Biochemist: A helix tyrosine stands out among the many lysines at this site on MoaC, the probable cyclic pyranopterin monophosphate synthase of Pyrobaculum aerophilum.

The target is MIVDISKKPDVFRYARASANADVKKCNTAVAAKAATVASRYLPFLHPLPLSATAWCKDGKFYVEGIAHWQTGVEMDVLFGVLVGLLGSGAVKIENLRVEIKQKQTTPPIIENVNTSEAPITREGDLVASAYGRMKVVNLDIVKNPVEKGHPIYAAQTAAALNAKRLCELLGGPCPSVQHFKIEIITSDSVEVRTFIKARDITPAPEALFSAGVALLTIWDMIKKYEKDENGQYPYTYISELHLD

The starting nanobody is EVQLVESGGGLVQPGGSLTLSCAASGFTFSSYWLAWYRQAPGKKRELVAGISSGGYTVYMDSVKGRFTISRDNAKNSVYLQMNSLRAEDTAVYYCAAEYGDSYIDYWGQGTLVTVSS

Modelled complex:
């Protein structure tokens, strides 16, 4: 279910997300673009007219966004960071999190930065596996249906669909998926493992993307339960996301 | 002006029961997600139970089977029935309301529940 927001007023919505990754050159153009179309990939996310900026500094990748709209932009900028890092060739991502989100009566200032693109290489094995872990406050909510649906089943479906869609965001040739498998486990955190076989080109970026999309889908479905009293996410984040 | 006013807190013995009430005004109550949160001394505020506009309920594991959340849209009120109370249930209990699944829009002032022999 996409939640009814028909009665919400427009206000300025700001968020900044970040992650740690060791990449040579940051694909900030792909990240900013991906943030603006995140609702096409995260199934329960409301569309909105997002302006987004991305940059990297000192081993961290950042996306910030603003919209004058009915819904917050934190999931959009998280998606932007994920896609931007995959477009930068990252194979290990750590601490994908919301640094801050805000509602404001006046527009926040988004700094203009130079955009850059990195070539996307498809070297590697035709079989790929990825692992992801997300810290959450309310594991009990993840294990059970919410009004939007069942977080785990929704995440499995969103991941399978998105395993075939990363190249829409990155460009270039798409792997022809021959097999996709996902396992989601709730221990002291939410853990995901994806497995992809593909023809002709490595599906390694798709293994990471589908795992990240699964975790972000769960996060989006439970986010009202994860916020602190100030509307922030101090204890909810994707702690690791990497190829096996 | 939006108000969420909690009542029904107090001192109770272990194994006892209390009913918390939260009276709401200033918004379209029937469209909102309602919840009870609690904060024990020196601890973070945590979700106890929530109820959607459609009546869908969620509970933290430590209160399942002991606590029941309910709403009465005609009275603009949300309730927490607390049974089989334990010392670890001692906290300030807060009513919360949210529309549109993005951010808690309104918080109450809180009501103290003390479980002590």
């Amino acid at each position: 279910m996409i939640v009814d927001i028909s009665k919400k007023p427009d206000v300025f919505r700001y968020a900044r997300a970040s992650a740690n990754a060791d990449v040579k050159k940051c694909n900030t153009a792909v990240a900013a673009k991906a943030a603006t179309v995140a609702s096409r990939y995260l199934p329960f996310l409301h569309p909105l007219p997002l302006s987004a900026t991305a940059w990297c500094k000192d081993g961290k990748f950042y996306v910030e966004g603003i919209a004058h709209w009915q819904t917050g932009v934190e999931m959009d900028v998280l998606f932007g960071v994920l896609v931007g890092l995959l477009g930068s060739g990252a194979v290990k991502i750590e601490n994908l999190r919301v640094e801050i989100k805000q509602k404001q009566t006046t527009p926040p200032i988004i700094e203009n930065v130079n955009t850059s693109e990195a070539p996307i290489t498809r070297e590697g094995d035709l079989v790929a596996s990825a692992y992801g872990r997300m810290k959450v406050v309310n594991l009990d909510i993840v294990k059970n249906p919410v009004e939007k649906g069942h977080p785990i089943y929704a995440a499995q479906t969103a991941a399978a669909l998105n395993a075939k869609r990363l190249c829409e965001l990155l460009g270039g040739p798409c792997p022809s998926v021959q097999h996709f498998k996902i396992e989601i486990i709730t221990s002291d955190s939410v853990e995901v493992r994806t497995f992809i076989k593909a023809r002709d080109i490595t599906p390694a970026p798709e293994a990471l993307f589908s795992a990240g999309v699964a975790l972000l889908t769960i996060w989006d479905m439970i986010k009202k339960y994860e916020k602190d009293e100030n509307g922030q996410y101090p204890y909810t984040y994707i702690s690791e996301l990497h190829l096996d | 002006e939006v108000q969420l006013v909690e009542s029904g807190g107090g001192l109770v013995q272990p194994g006892g029961s209390l009913t918390l009430s939260c009276a709401a005004s200033g918004f379209t109550f029937s469209s909102y997600w309602l919840a009870w949160y609690r904060q024990a001394p020196g601890k973070k505020r945590e979700l106890v139970a929530g109820i959607s506009s459609g009546g869908y309920t969620v509970y933290m594991d430590s209160v399942k089977g002991r606590f029941t959340i309910s709403r009465d849209n005609a009275k603009n009120s949300v309730y927490l029935q607390m049974n089989s109370l334990r010392a670890e249930d001692t906290a300030v209990y807060y009513c919360a309301a949210e529309y549109g699944d993005s951010y808690i829009d309104y918080w109450g002032q809180g009501t103290l529940v003390t479980v002590s022999s």

Numbering runs sequentially along each chain, without an antibody scheme. How should I read the outcomes?

Structural biologist: Every structure and verdict reflects a computed picture of the interface, with nothing measured at the bench. Each mutant is built on, and compared with, the baseline, the best design so far. Changes are always in the binder, and the partners they touch belong to the target.

Biochemist: What about W33->D, G50->Y, Y56->S, S102->D and Y103->W together?

Structural biologist: Initially W33 rests on target K224 and Y225, G50 has no steady partner, and Y56 lies along P145 to E147. S102 hydrogen-bonds to K8 and K227, and Y103 touches target K103 and G231. The result is a large predicted gain, and this becomes the baseline. D33 forms a salt bridge with K224, while Y50 takes over the packing on K224 and Y225. D102 pairs with K8 and R13, W103 covers the target's K101 to K103 strand, and S56 disengages. Acids probably suit this basic surface, though no change is isolated.

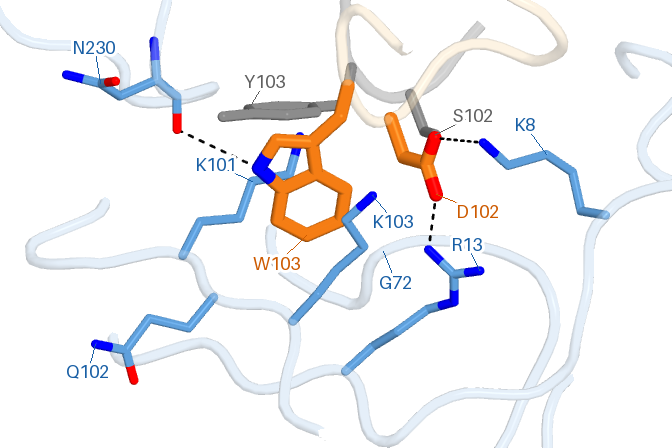
Y103->W and S102->D near target K8, R13 and K101 to K103, with old side chains gray, new ones orange and target residues blue. Throughout, dashed lines are the polar contacts of just the one model drawn; the description keeps to bonds found in a majority of the models.

Biochemist: And D61->K, Y99->W and W103->Y?

Structural biologist: Framework D61 touches target D140 despite their like charges. In CDR3, Y99 hydrogen-bonds to D4 and nestles against I5, K7 and K8, while W103 covers the strand. This mutant is predicted to be deleterious. Y103 bonds to the strand's backbone, but K61 loses D140 and W99 loses D4 and I5. Tryptophan may fit poorly where tyrosine offers both a ring and a hydroxyl.

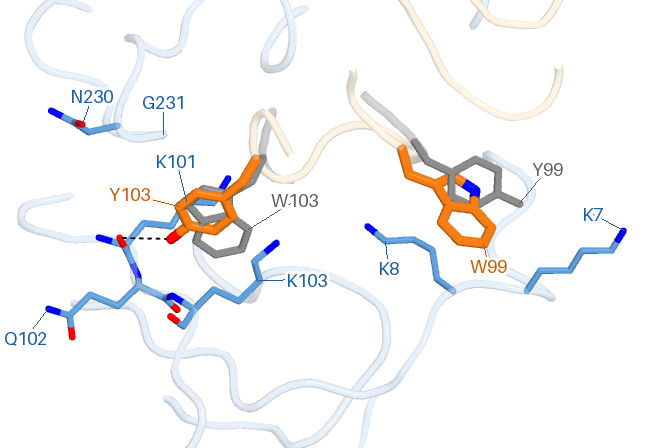
W103->Y and Y99->W with target K7, K8 and K101 to K103.

Biochemist: Suppose D61->K and W103->Y come with G100->N?

Structural biologist: D61 and W103 start as before, and G100 only grazes target V3, D4, I5 and K224. It is a predicted loss. N100 settles against V3, D4 and I5, while binder Y99 lets go of D4 and I5. The added side chain seems to displace its neighbour.

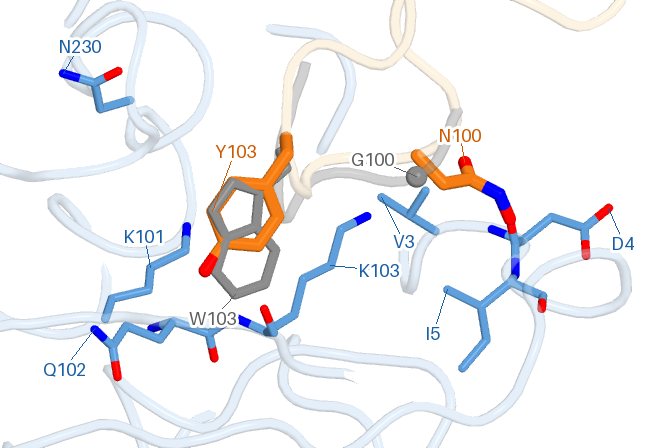
W103->Y and G100->N with target V3 to I5 and K101 to K103.

Biochemist: What do S31->Y and D33->Y do in CDR1?

Structural biologist: S31 brushes target K7, and D33 pairs with K224 near E147. The combination is predicted to be deleterious. Y31 leans on K7, and Y33 contacts E147 and K224, but the salt bridge goes, as does binder D101's with K223. Extra packing may not repay the lost charge pairing.

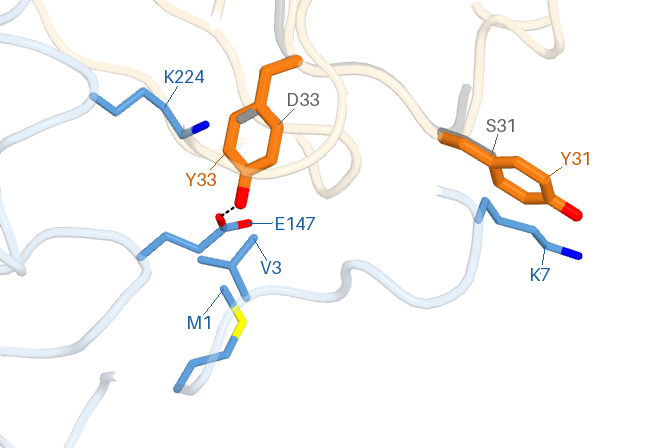
D33->Y and S31->Y beside target K7, E147 and K224.

Biochemist: How about Y50->M, Y59->L and G100->L?

Structural biologist: Y50 lies against target K224 and Y225, Y59 scarcely reaches I141, and G100 makes only glancing contacts. Here the predicted loss is large. M50 keeps the same partners, L59 has none, and L100 meets K8. Binder Y99 again loses D4 and I5, suggesting that position 100 needs to stay small, although removing the rings could also matter.

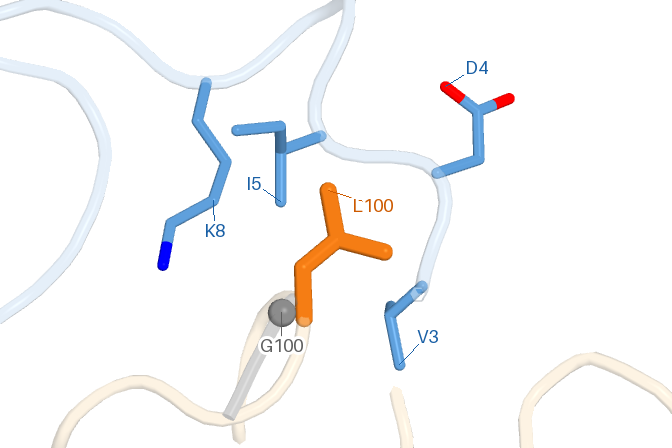
G100->L with target V3, D4, I5 and K8.

Biochemist: And S31->Y with D61->K and W103->Y?

Structural biologist: The old residues meet target K7 faintly, D140 and the strand, respectively. This mutant is predicted to be beneficial and becomes the baseline. Y31 rests on K7, and K61 touches D140 without the like-charge conflict. Y103 hydrogen-bonds to the backbone of target K101 and Q102 and lies against N230 and G231. Both earlier mutants carrying K61 and Y103 disturb position 99's contacts, which may explain their losses, though Y31 could also contribute here.

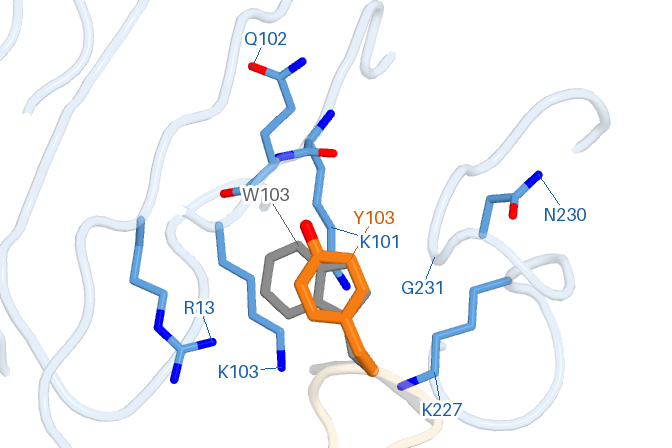
W103->Y with target K101 to K103, N230 and G231.

Biochemist: What happens with Y99->Q, D101->M and Y103->W?

Structural biologist: Y99 bonds to target D4, D101 pairs with K148 beside K223 and K224, and Y103 holds the strand. The set is predicted to be strongly deleterious. Q99 gives up D4 and I5, M101 reaches H46 but loses K148, and W103 trades the strand's hydrogen bonds for one to N230. Removing several polar contacts at once is a plausible cause.

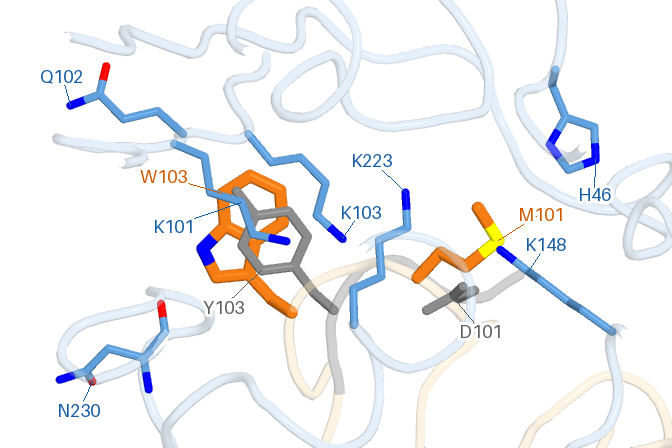
Y103->W and D101->M with target H46, K101 to K103, K148 and K223.

Biochemist: And S52->V, D102->M and Y103->L?

Structural biologist: S52 hydrogen-bonds to target E147, D102 bridges K8 and R13, and Y103 bonds to the strand. This gives a large predicted loss. All three replacements still touch the target, but those side-chain hydrogen bonds and salt bridges vanish. Greasy contact is apparently a poor substitute on so polar a surface.

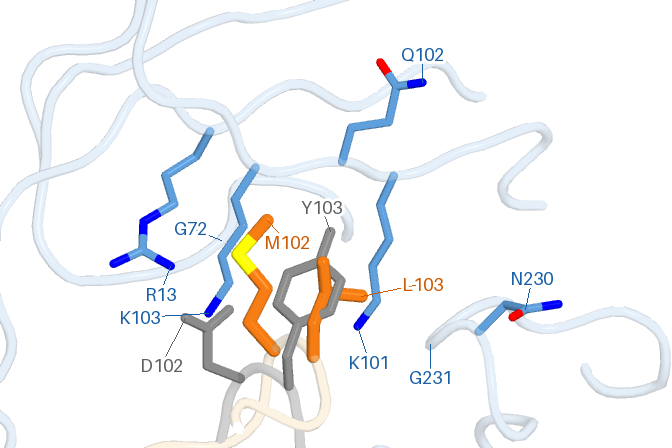
D102->M and Y103->L with target R13, G72 and K101 to K103.

Biochemist: What of Y31->S, S56->N, T57->I and D101->E?

Structural biologist: Y31 leans on target K7, S56 skims E147, T57 has no steady partner, and D101 pairs with K148. It is a predicted gain, and all four changes enter the baseline. S31 hydrogen-bonds to K7, N56 touches V146 and bonds to E147's backbone, and I57 stays unengaged. E101 bridges both K148 and K223, despite nearby D220. Longer reach at 56 and 101 may help, but the credit cannot be divided.

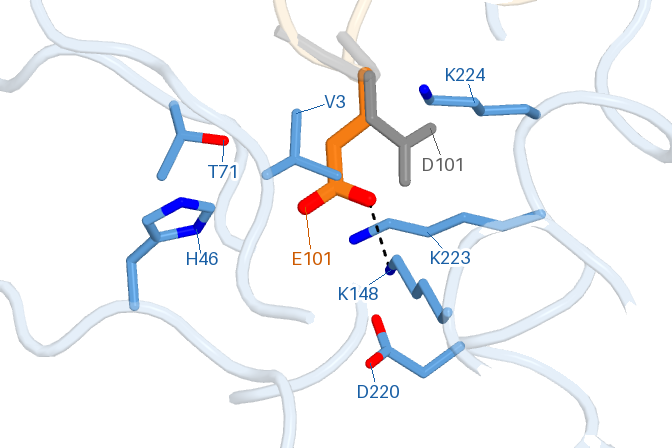
D101->E among target K148, D220, K223 and K224.

Biochemist: What does S53->K do alone?

Structural biologist: S53, in CDR2, has no lasting contact. The change is predicted to be neutral, so the baseline stays. K53 forms a salt bridge with target D4, and the contacts do not explain why that brings no benefit.

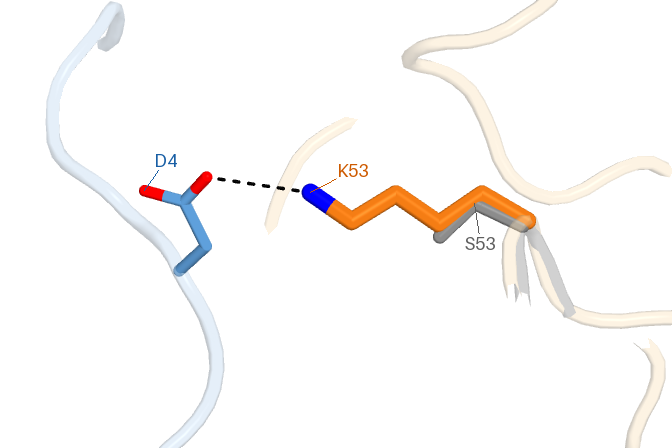
S53->K beside target D4.

Biochemist: And E101->Q?

Structural biologist: E101 pairs with target K148 and K223, close to D220. This is predicted to be neutral and is not kept. Q101 preserves the packing and hydrogen-bonds to K148. The charge looks dispensable, perhaps because relief from D220's repulsion offsets the lost salt bridges.

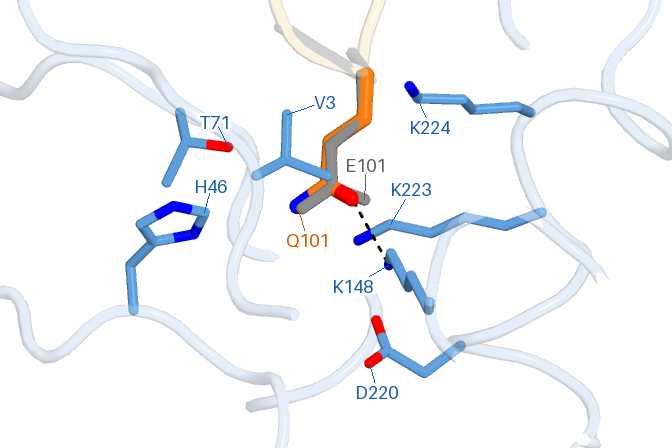
E101->Q among target K148, D220, K223 and K224.

Biochemist: How do K61->P and Y103->F fare?

Structural biologist: K61 has no steady partner in this baseline, and Y103 bonds to the target strand. The prediction is essentially unchanged, so neither is adopted. P61 grazes N138 and D140, while F103 keeps the packing without the hydrogen bonds. The ring may matter more than its hydroxyl.

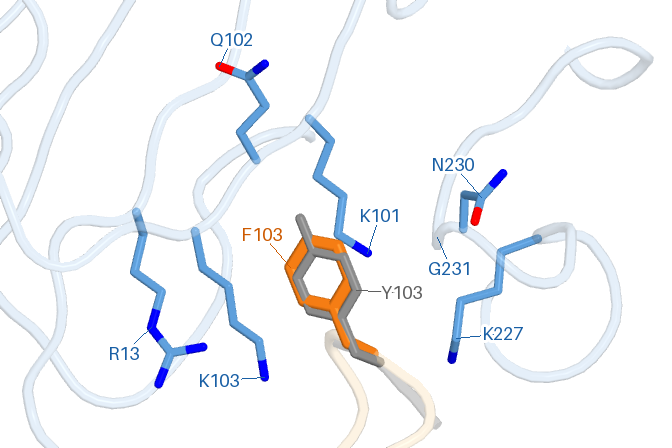
Y103->F against target K101 to K103, N230 and G231.

Biochemist: And Y103->F with S52->H?

Structural biologist: Y103 starts on the strand, and S52 bonds to target E147. The pair is predicted to be neutral, leaving the baseline in place. F103 packs as before. H52 keeps the E147 bond and adds K224 and Y225, but binder N56 loses its contacts, so the effects may cancel.

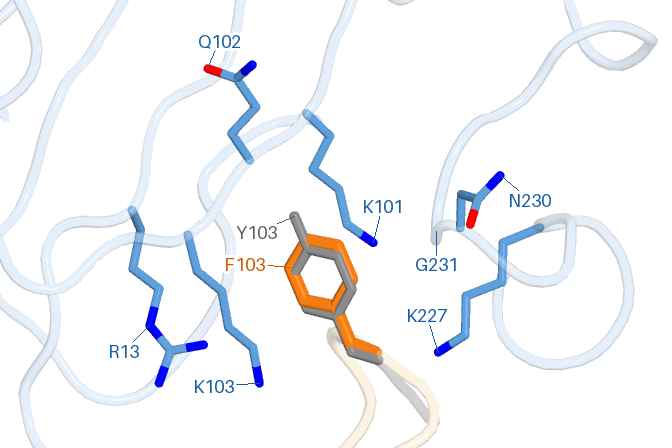
Y103->F with target R13, K101 to K103 and K227.

Biochemist: What about S53->E?

Structural biologist: S53 has no regular partner. The outcome is neither a predicted gain nor a loss, and the change is dropped. E53 also finds no partner, and binder S52 loses its bond to target E147. With either charge tolerated, position 53 appears peripheral.

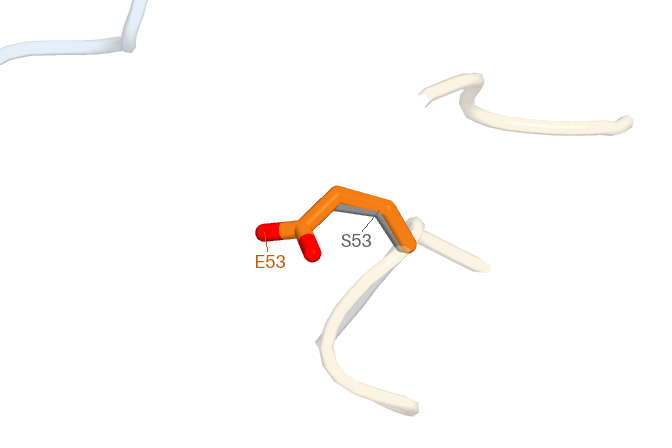
S53->E, with no target residue near enough to draw.

Biochemist: Which design comes out best overall?

Structural biologist: The one carrying W33->D, G50->Y, Y56->N, T57->I, D61->K, D101->E and S102->D. It is a large predicted gain over the start, with a confidently modelled interface.

Its sequence is EVQLVESGGGLVQPGGSLTLSCAASGFTFSSYDLAWYRQAPGKKRELVAYISSGGNIVYMKSVKGRFTISRDNAKNSVYLQMNSLRAEDTAVYYCAAEYGEDYIDYWGQGTLVTVSS

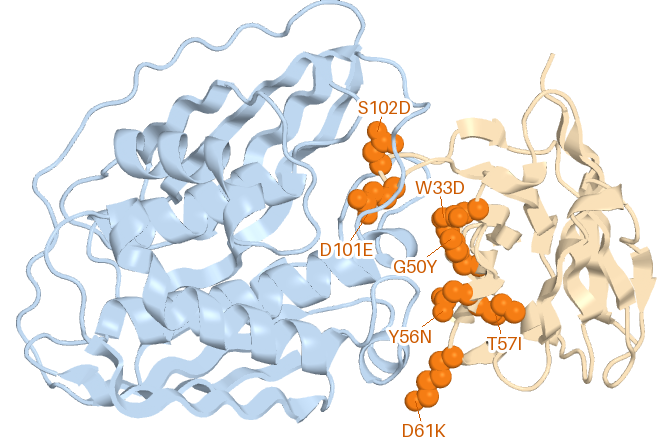
The final complex, with the target pale blue, the binder pale orange and side chains that differ from the start as orange spheres.

Biochemist: So what does this target want from a binder?

Structural biologist: The predictions favor a CDR3 mixing rings with polar groups: tyrosine at 99 against target D4 to K8, glycine at 100, glutamate or glutamine at 101 toward K148, aspartate at 102 for K8 and R13, and tyrosine or phenylalanine at 103 along the strand. Elsewhere they favor aspartate at 33 and tyrosine at 50 facing target K224 and Y225, with polar residues at 52 and 56 near E147. Most of these preferences are inferred from grouped changes. They argue against crowding position 100, pulling Y99 away from D4, or exchanging the CDR3 acids for hydrophobic side chains.